# Minibinder interface with a Xanthomonadaceae Abi-like protein

A methionine flanked by a histidine and nearby proline and valine side chains marks this largely helical site on the target, an Abi-like protein from Xanthomonadaceae. All structures and effects described here are model predictions, untested at the bench.

Target sequence: MMLCEAMYPVLHMLEVVMRNSIHNAFSQHFGATDWYEQTWLNANHAAMVLDAKAKLSKRNKPHDPDRVVAELGFGFWCGMFHFAYENGRRTAWPALLGSVLPGVPKSWRTRAKVQRRVESARALRNRVFHHEPITFHQDLRERHRHLVEVLGWFSTEARQHIEQICRFNHVHDDNLSLRSPADA

Starting binder, 64 residues: MTKETIKKLNLTEKEKEVAIELLELFKKKGLKSPRSQSKLFLAIVVYANTGDKEKAKKLIEEAR

Structure prediction before any mutation:
């Protein structure tokens, strides 16, 4: 598997586990599966929720929490680590860091440090899903390693499986090209 | 990839149901190579991320 193609399963899995980890932890903490309806969301994130609901309405779908959560993009979930959600009356952080990221080492267990790594993953996702193939792999190997590490912060099982996949495909990483995926 | 692995992944119950369906479809092809395992995993996470079961099935159809 080419190194750029090795990014796809890691990036997809990171998005899935981050969404589910945040949604599960926030649902329990705030006592509601529709926690995103609360007025404590900042205006940018509240607008993303309205946009998700508008897309569901356009397709004649109900606005149940499962559908709304599935409609919210990676940017929304990365945005949940914003400092607006730390140290206030209705805050997720730091209280939920352990439940959202059960695999994060103590040296990285602050909202700000997690946000930095999550935003780096978001930037890489945008490049991989929207850009032409990258033929020089040295920077990509380091970025892939950081993604797998962050994935392990959310899910040890997902990291272990990805590492097995990467081990099997490593011998084919002499030169990489990547077709740009359609916009998400 | 096994049903036990799928159950341990941080997927919703709906995503686990579809992942098991994709695993069974994959098993019917009789593929055993490590490369084909990568395609199964990709199909599972693509469904979980997009909700597009047909796209996930195409990834399995392409598995070699």
């Amino acid at each position: 598997m080419m190194l750029c193609e090795a990014m796809y399963p890691v990036l997809h899995m990171l998005e899935v586990v981050m969404r589910n980890s945040i949604h599960n932890a926030f649902s329990q903490h705030f006592g509601a599966t529709d926690w995103y309806e609360q007025t404590w969301l900042n205006a940018n994130h509240a607008a993303m929720v309205l946009d998700a609901k508008a897309k569901l309405s356009k397709r004649n779908k109900p606005h149940d929490p499962d559908r709304v959560v599935a409609e919210l993009g990676f940017g929304f979930w990365c945005g949940m680590f914003h400092f607006a959600y730390e140290n206030g009356r209705r805050t997720a952080w730091p209280a939920l860091l352990g439940s959202v990221l059960p695999g994060v080492p103590k040296s990285w267990r602050t909202r700000a440090k997690v946000q930095r790594r999550v935003e780096s993953a978001r930037a890489l996702r945008n490049r991989v899903f929207h850009h032409e193939p990258i033929t020089f792999h040295q920077d990509l190997r380091e970025r892939h390693r950081h993604l797998v590490e962050v994935l392990g912060w959310f899910s040890t099982e997902a990291r272990q499986h990805i590492e097995q996949i990467c081990r099997f495909n490593h011998v084919h990483d002499d030169n990489l090209s990547l077709r740009s995926p359609a916009d998400a | 990839m096994t049903k036990e692995t799928i159950k341990k992944l941080n997927l919703t119950e709906k995503e686990k149901e579809v992942a098991i369906e994709l695993l069974e479809l994959f098993k019917k092809k009789g593929l055993k190579s490590p490369r084909s395992q990568s395609k199964l995993f990709l199909a599972i996470v693509v469904y979980a991320n997009t909700g597009d079961k047909e796209k996930a099935k195409k990834l399995i159809e392409e598995a070699r």

Each variant is built on and compared with the incumbent, the best design up to that point. Mutations are always in the binder.

## The polar edge and the hydrophobic center

L11V/E15V/R35D alters the binder's Glu15, which forms a salt bridge with target Arg19 and a hydrogen bond with Asn20. It also changes loop residue Leu11, which grazes target Met13, Val16 and Asn20, and Arg35, which grazes target Asn169. The variant is far inferior by the score. No reliable binding mode emerges, and the mutations cannot be judged separately.

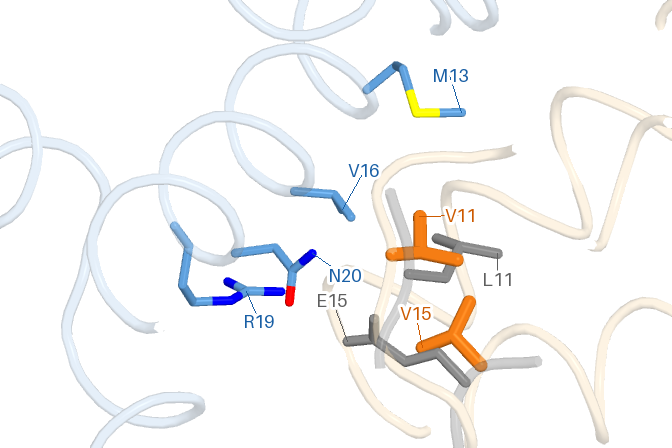
L11V and E15V near target Met13, Val16, Arg19 and Asn20, with old side chains gray, new ones orange and target residues blue. Dashes in these pictures mark polar contacts in a single prediction; the text follows the consensus of the predictions, so the two can differ.

F41A replaces a helix 3 ring that lies against target Pro9, Met13, His161, Ile162 and Ile165. The predicted effect is strongly negative. The binder has no well-defined placement, probably because a methyl group leaves this hydrophobic pocket unfilled.

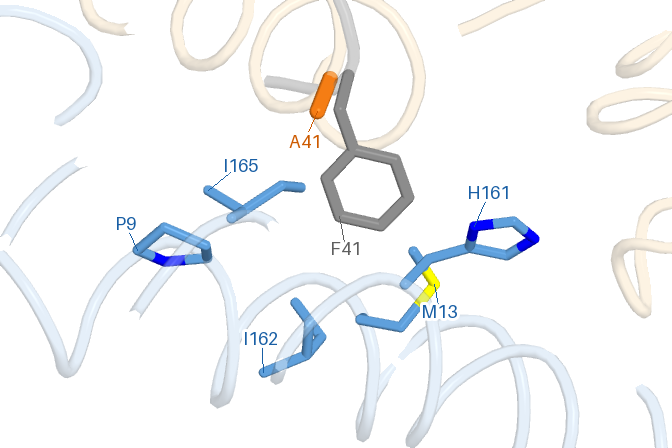
F41A among target Pro9, Met13, His161, Ile162 and Ile165.

## The loop after helix 1

L9V/L11K changes Leu9, which rests on target Met13 and Ala158, along with the lightly touching Leu11. It is much inferior, and its docking is uncertain. Shortening one leucine or putting a charge in place of the other could each weaken nonpolar packing.

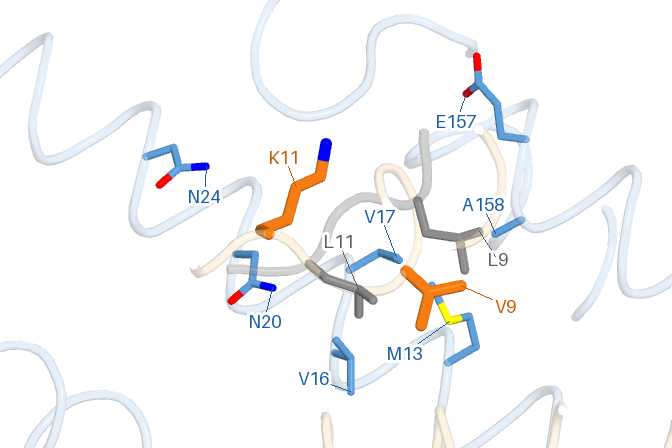
L9V/L11K laid onto the earlier pose, near target Met13, Val16, Asn20 and Ala158.

L9I alone changes the branching of the side chain against target Met13 and Ala158. The predicted effect is sharply negative, with no dependable complex. Since size and hydrophobicity are preserved, leucine's shape appears to matter.

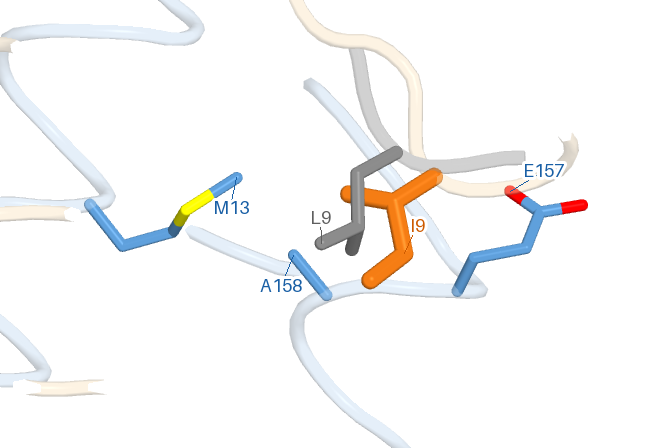
L9I laid onto the earlier pose, beside target Met13, Glu157 and Ala158.

## Helix 3 along target Tyr8 to Val16

L42F puts a ring in place of the leucine contacting target Tyr8 and Pro9. It is inferior by the score. Phe42 lies against target His12 instead, suggesting that it fits the leucine's spot poorly.

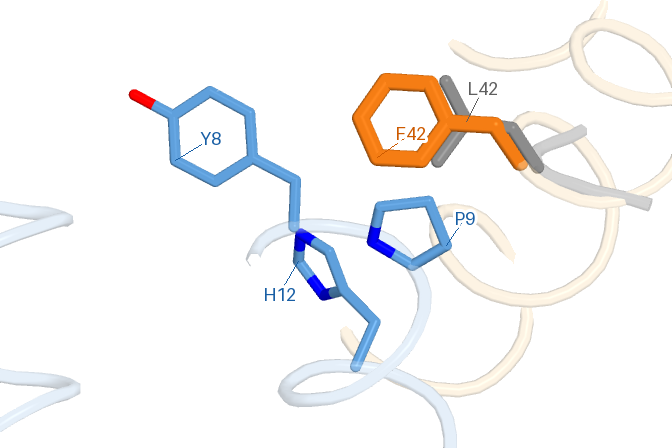
L42F with target Tyr8, Pro9 and His12.

L42Q offers an amide to the same Tyr8 and Pro9 surface. The predicted effect is strongly negative. The binder's position becomes uncertain, plausibly because these rings suit an aliphatic partner.

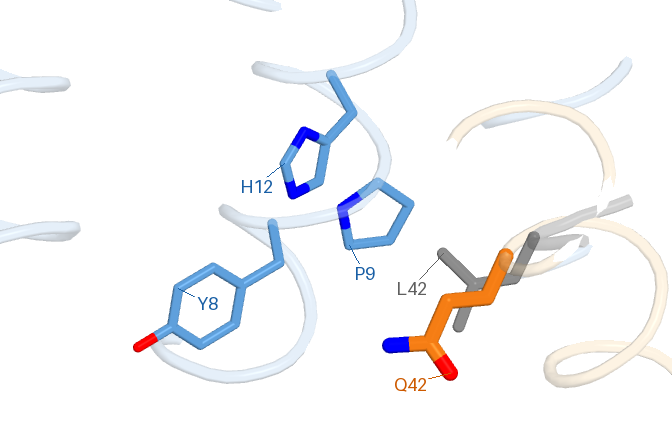
L42Q beside target Tyr8, Pro9 and His12.

N49I replaces an asparagine that hydrogen-bonds to target His12 and Glu15 and lies against both, as well as Val16. The predicted effect is neutral, so the incumbent stays. Ile49 touches His12 and Val16 without the hydrogen bonds, while binder Leu42 loses target Tyr8 and binder Val46 loses His12. Nonpolar packing may offset these losses.

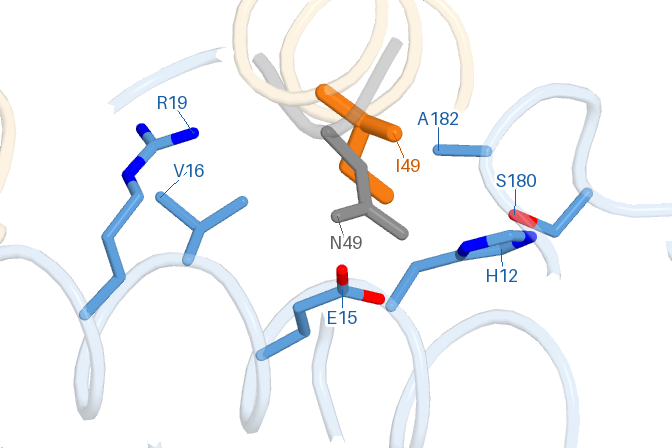
N49I near target His12, Glu15, Val16 and Arg19.

## The N-terminus and helix 2

M1S/K8N/E15L changes Met1, which touches target His161, Lys8, which touches target Glu157, and the glutamate paired with target Arg19 and Asn20. The variant is far inferior. It yields no trustworthy complex, and no single mutation can be blamed.

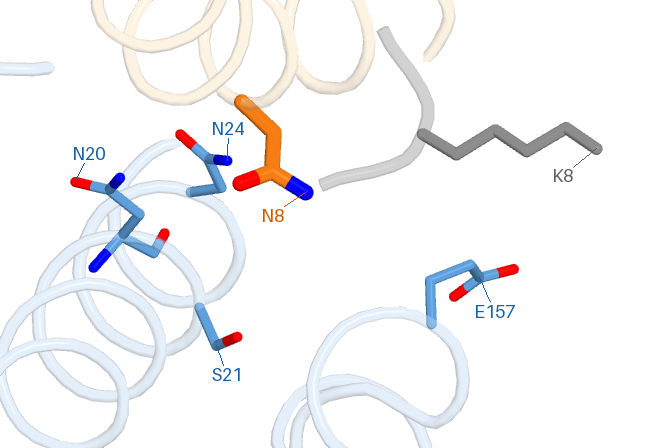
K8N laid onto the earlier pose, with target Asn20, Ser21, Asn24 and Glu157.

E15D shortens the binder's acid facing target Arg19 and Asn20. It is superior by the score and becomes the incumbent. Asp15 holds no persistent target contact, and binder Asn49 stops packing against target His12. The contacts do not explain the gain, but the salt bridge is evidently dispensable here.

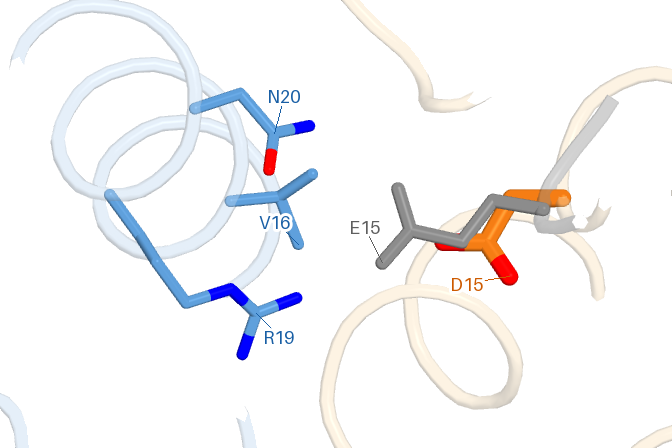
E15D facing target Val16, Arg19 and Asn20.

## Around target His12 and Met13

L9Q/V46Q places amides at Leu9, by target Met13 and Ala158, and at Val46, by target His12. The predicted effect is heavily negative. No clear binding mode remains, perhaps because polar groups replace nonpolar packing, though neither mutation is isolated.

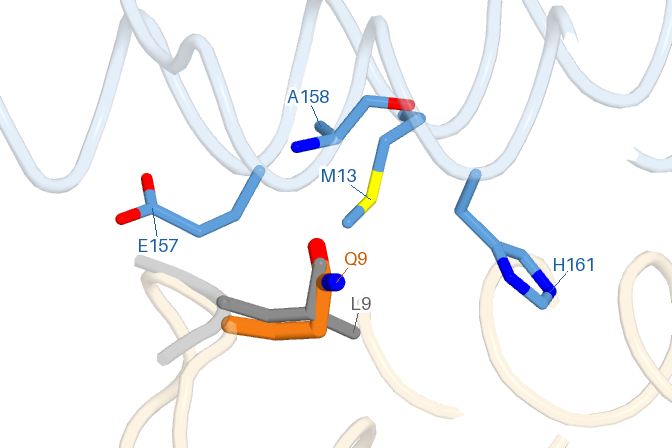
L9Q near target Met13, Glu157, Ala158 and His161.

V45I enlarges the helix 3 valine lying on target His12 and Met13. The variant is inferior. Ile45 keeps both partners and reaches target Pro9, but binder Leu42 loses target Tyr8. The extra bulk may crowd the interface.

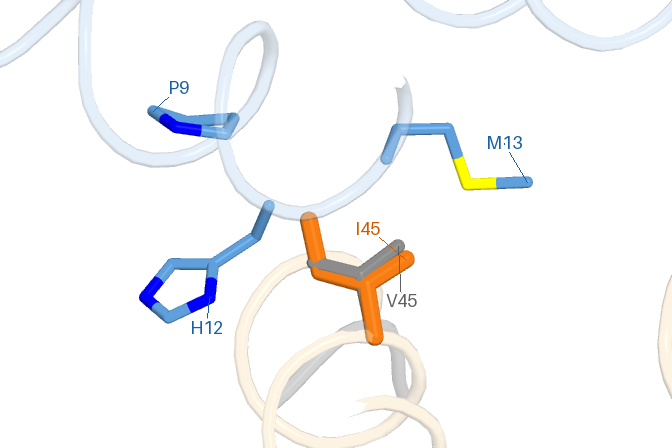
V45I against target Pro9, His12 and Met13.

L11Q/V45T adds polarity at Leu11, on the fringe of target Met13, Val16 and Asn20, and at Val45, over target His12 and Met13. It is far inferior by the score, and its placement is unreliable. Burying threonine's hydroxyl could be costly, but L11Q may matter as much.

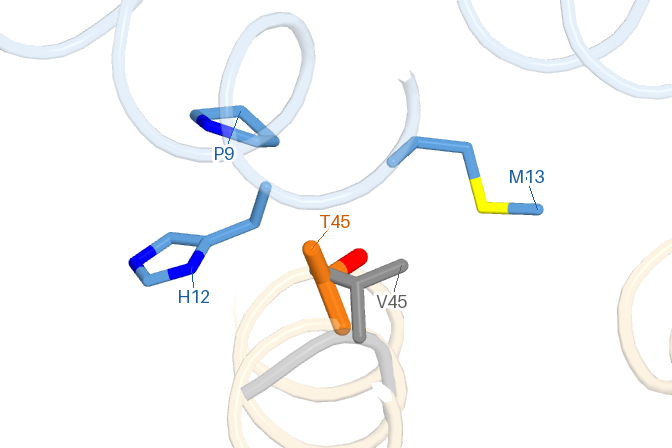
V45T laid onto the earlier pose, by target Pro9, His12 and Met13.

K8R/V46L alters the lysine against target Glu157 and the valine by target His12. The predicted effect is positive, and both mutations join Asp15 in the incumbent. Arg8 keeps the Glu157 contact, Leu46 only brushes His12, and binder Asn49 packs against His12 again. Leucine's greater helix propensity might help, though the credit cannot be divided.

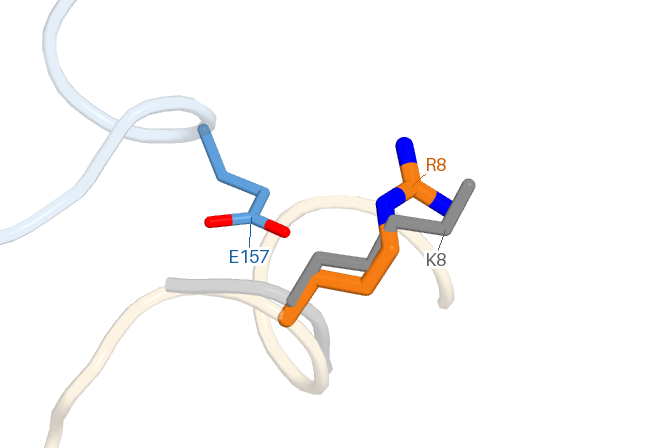
K8R beside target Glu157.

## The acid facing target Arg19

D15E lengthens the aspartate, which now just skims target Arg19. The predicted effect is strongly negative. Glu15 restores the bonds to target Arg19 and Asn20, while binder Asn49 loses target Val16. Making those bonds may cost packing nearby in this background.

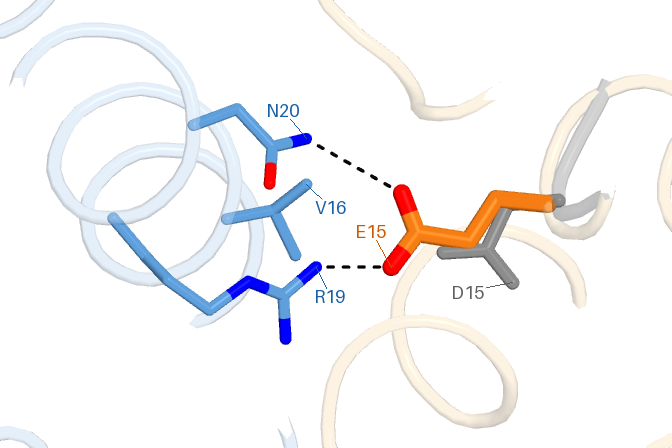
D15E opposite target Val16, Arg19 and Asn20.

D15E/L46V pairs that mutation near target Arg19 with a return to valine where Leu46 brushes target His12. The variant is much inferior. Glu15 again bonds to Arg19 and Asn20, and Val46 makes no lasting contact. Leu46 is therefore unlikely to be the sole reason glutamate fares poorly in a binder carrying Arg8.

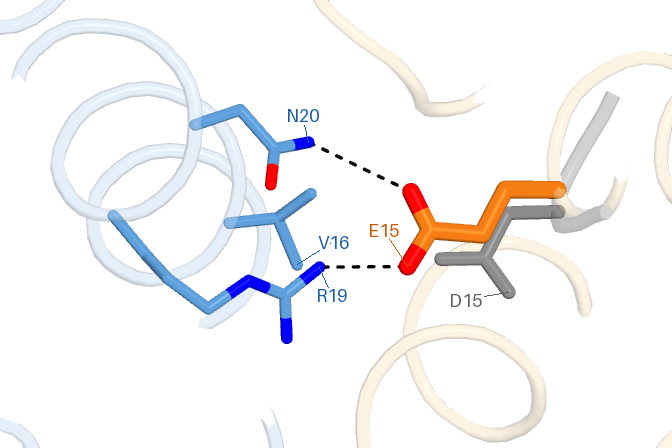
D15E with target Val16, Arg19 and Asn20.

## Helix 3 and its neighbors

L11I/L42N/N49D changes the fringe residue Leu11, the leucine on target Tyr8 and Pro9, and the asparagine bonded to target His12 and Glu15. The predicted effect is strongly negative. Ile11 packs against target Val16, and Asn42 retains only Pro9. Asp49 keeps the His12 hydrogen bond but sits close to the like charge of target Glu15. Repulsion and lost packing are both plausible causes.

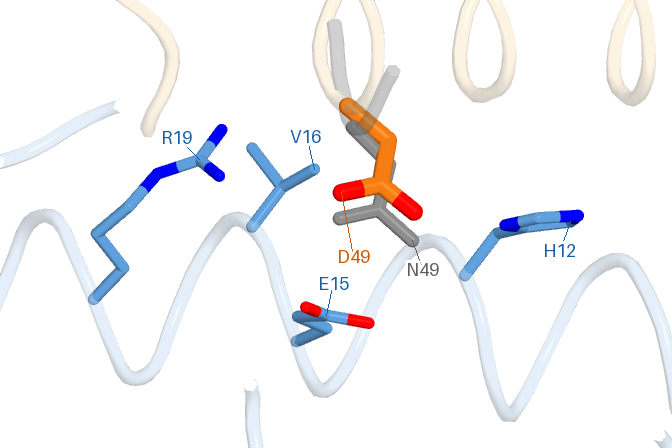
N49D near target His12, Glu15, Val16 and Arg19.

L11F/F41W/L42N introduces larger rings at Leu11, near target Val16, and at Phe41, in the pocket between target Met13 and Ile165. It also puts an amide at Leu42, by target Tyr8 and Pro9. It is far inferior, with no convincing docking. Tryptophan may overfill the pocket, but the other mutations could also be responsible.

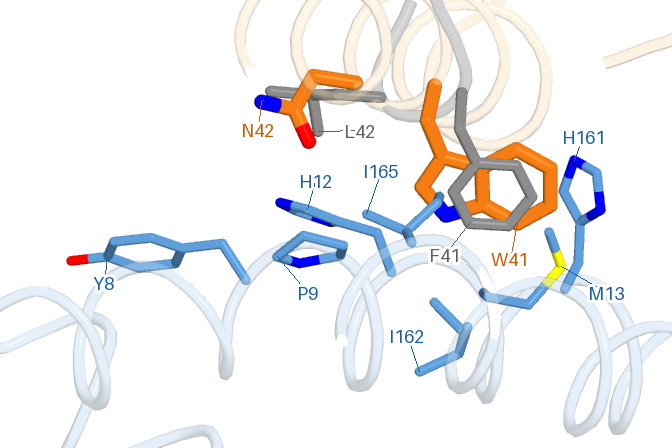
F41W and L42N among target Tyr8, Pro9, His12, Met13, His161 and Ile165.

R8K/D15E/V45A changes Arg8 by target Glu157, Asp15 by target Arg19, and Val45, which lies on target Pro9, His12 and Met13. It is superior by the score and becomes the incumbent. Lys8 keeps Glu157, Glu15 bonds to Arg19 and Asn20, and Ala45 touches His12 and Met13. Binder Leu9, Gln37 and Leu42 gain contacts with target Glu157, Ile165 and His12 respectively, while binder Asn49 loses its packing on His12. A smaller residue at 45 may let helix 3 settle closer and accommodate Glu15, although the role of R8K is not separated.

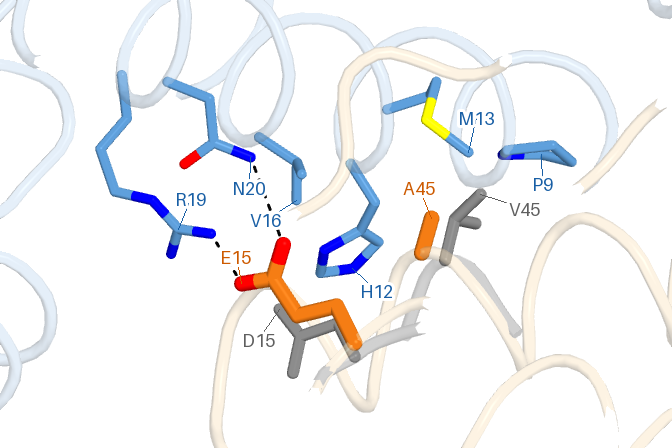
V45A and D15E with target Pro9, His12, Met13, Val16, Arg19 and Asn20.

## The whole interface

The R8K/D15E/V45A variant is the best design overall. It differs from the start only by V45A/V46L, yet is far superior by the score, and its interface is predicted with confidence.

Final binder: MTKETIKKLNLTEKEKEVAIELLELFKKKGLKSPRSQSKLFLAIALYANTGDKEKAKKLIEEAR

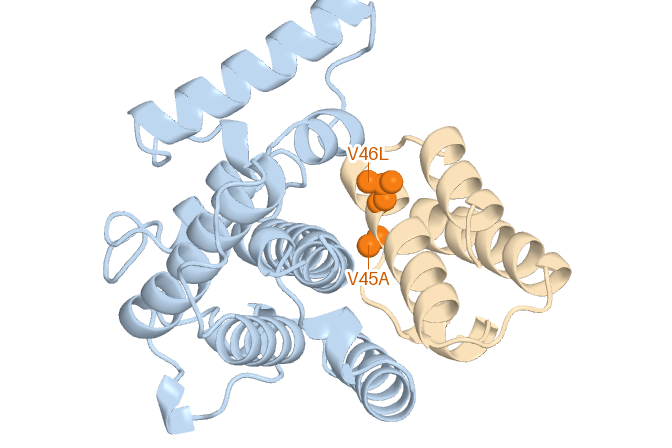
The final complex, with the target pale blue, the binder pale orange and side chains that differ from the start as orange spheres.

The predictions favor a closely fitted nonpolar core. Binder position 41 suits phenylalanine, in the pocket formed by target Pro9, Met13, His161 and Ile162. Position 9 suits leucine near target Ala158, as does position 42 over target Tyr8 and Pro9. Alanine at 45, facing target His12 and Met13, is favored together with leucine at 46, which has no steady target contact itself.

The polar rim is more conditional. An acid at binder position 15 is favored near target Arg19: aspartate in the Val45 designs, while glutamate works with Lys8, Ala45 and Leu46. Position 49 accepts asparagine or isoleucine. The final model also has binder Asn10 hydrogen-bonded to target Asn20 and Ser21, and binder Arg35 in a salt bridge with target Asp173, though neither is tested alone.

The predictions argue against shrinking Phe41, isoleucine at 9 or 45, and an aromatic or amide side chain at 42. Replacing Leu11 or placing an acid at 49 also looks risky, but that evidence comes only from combined mutations.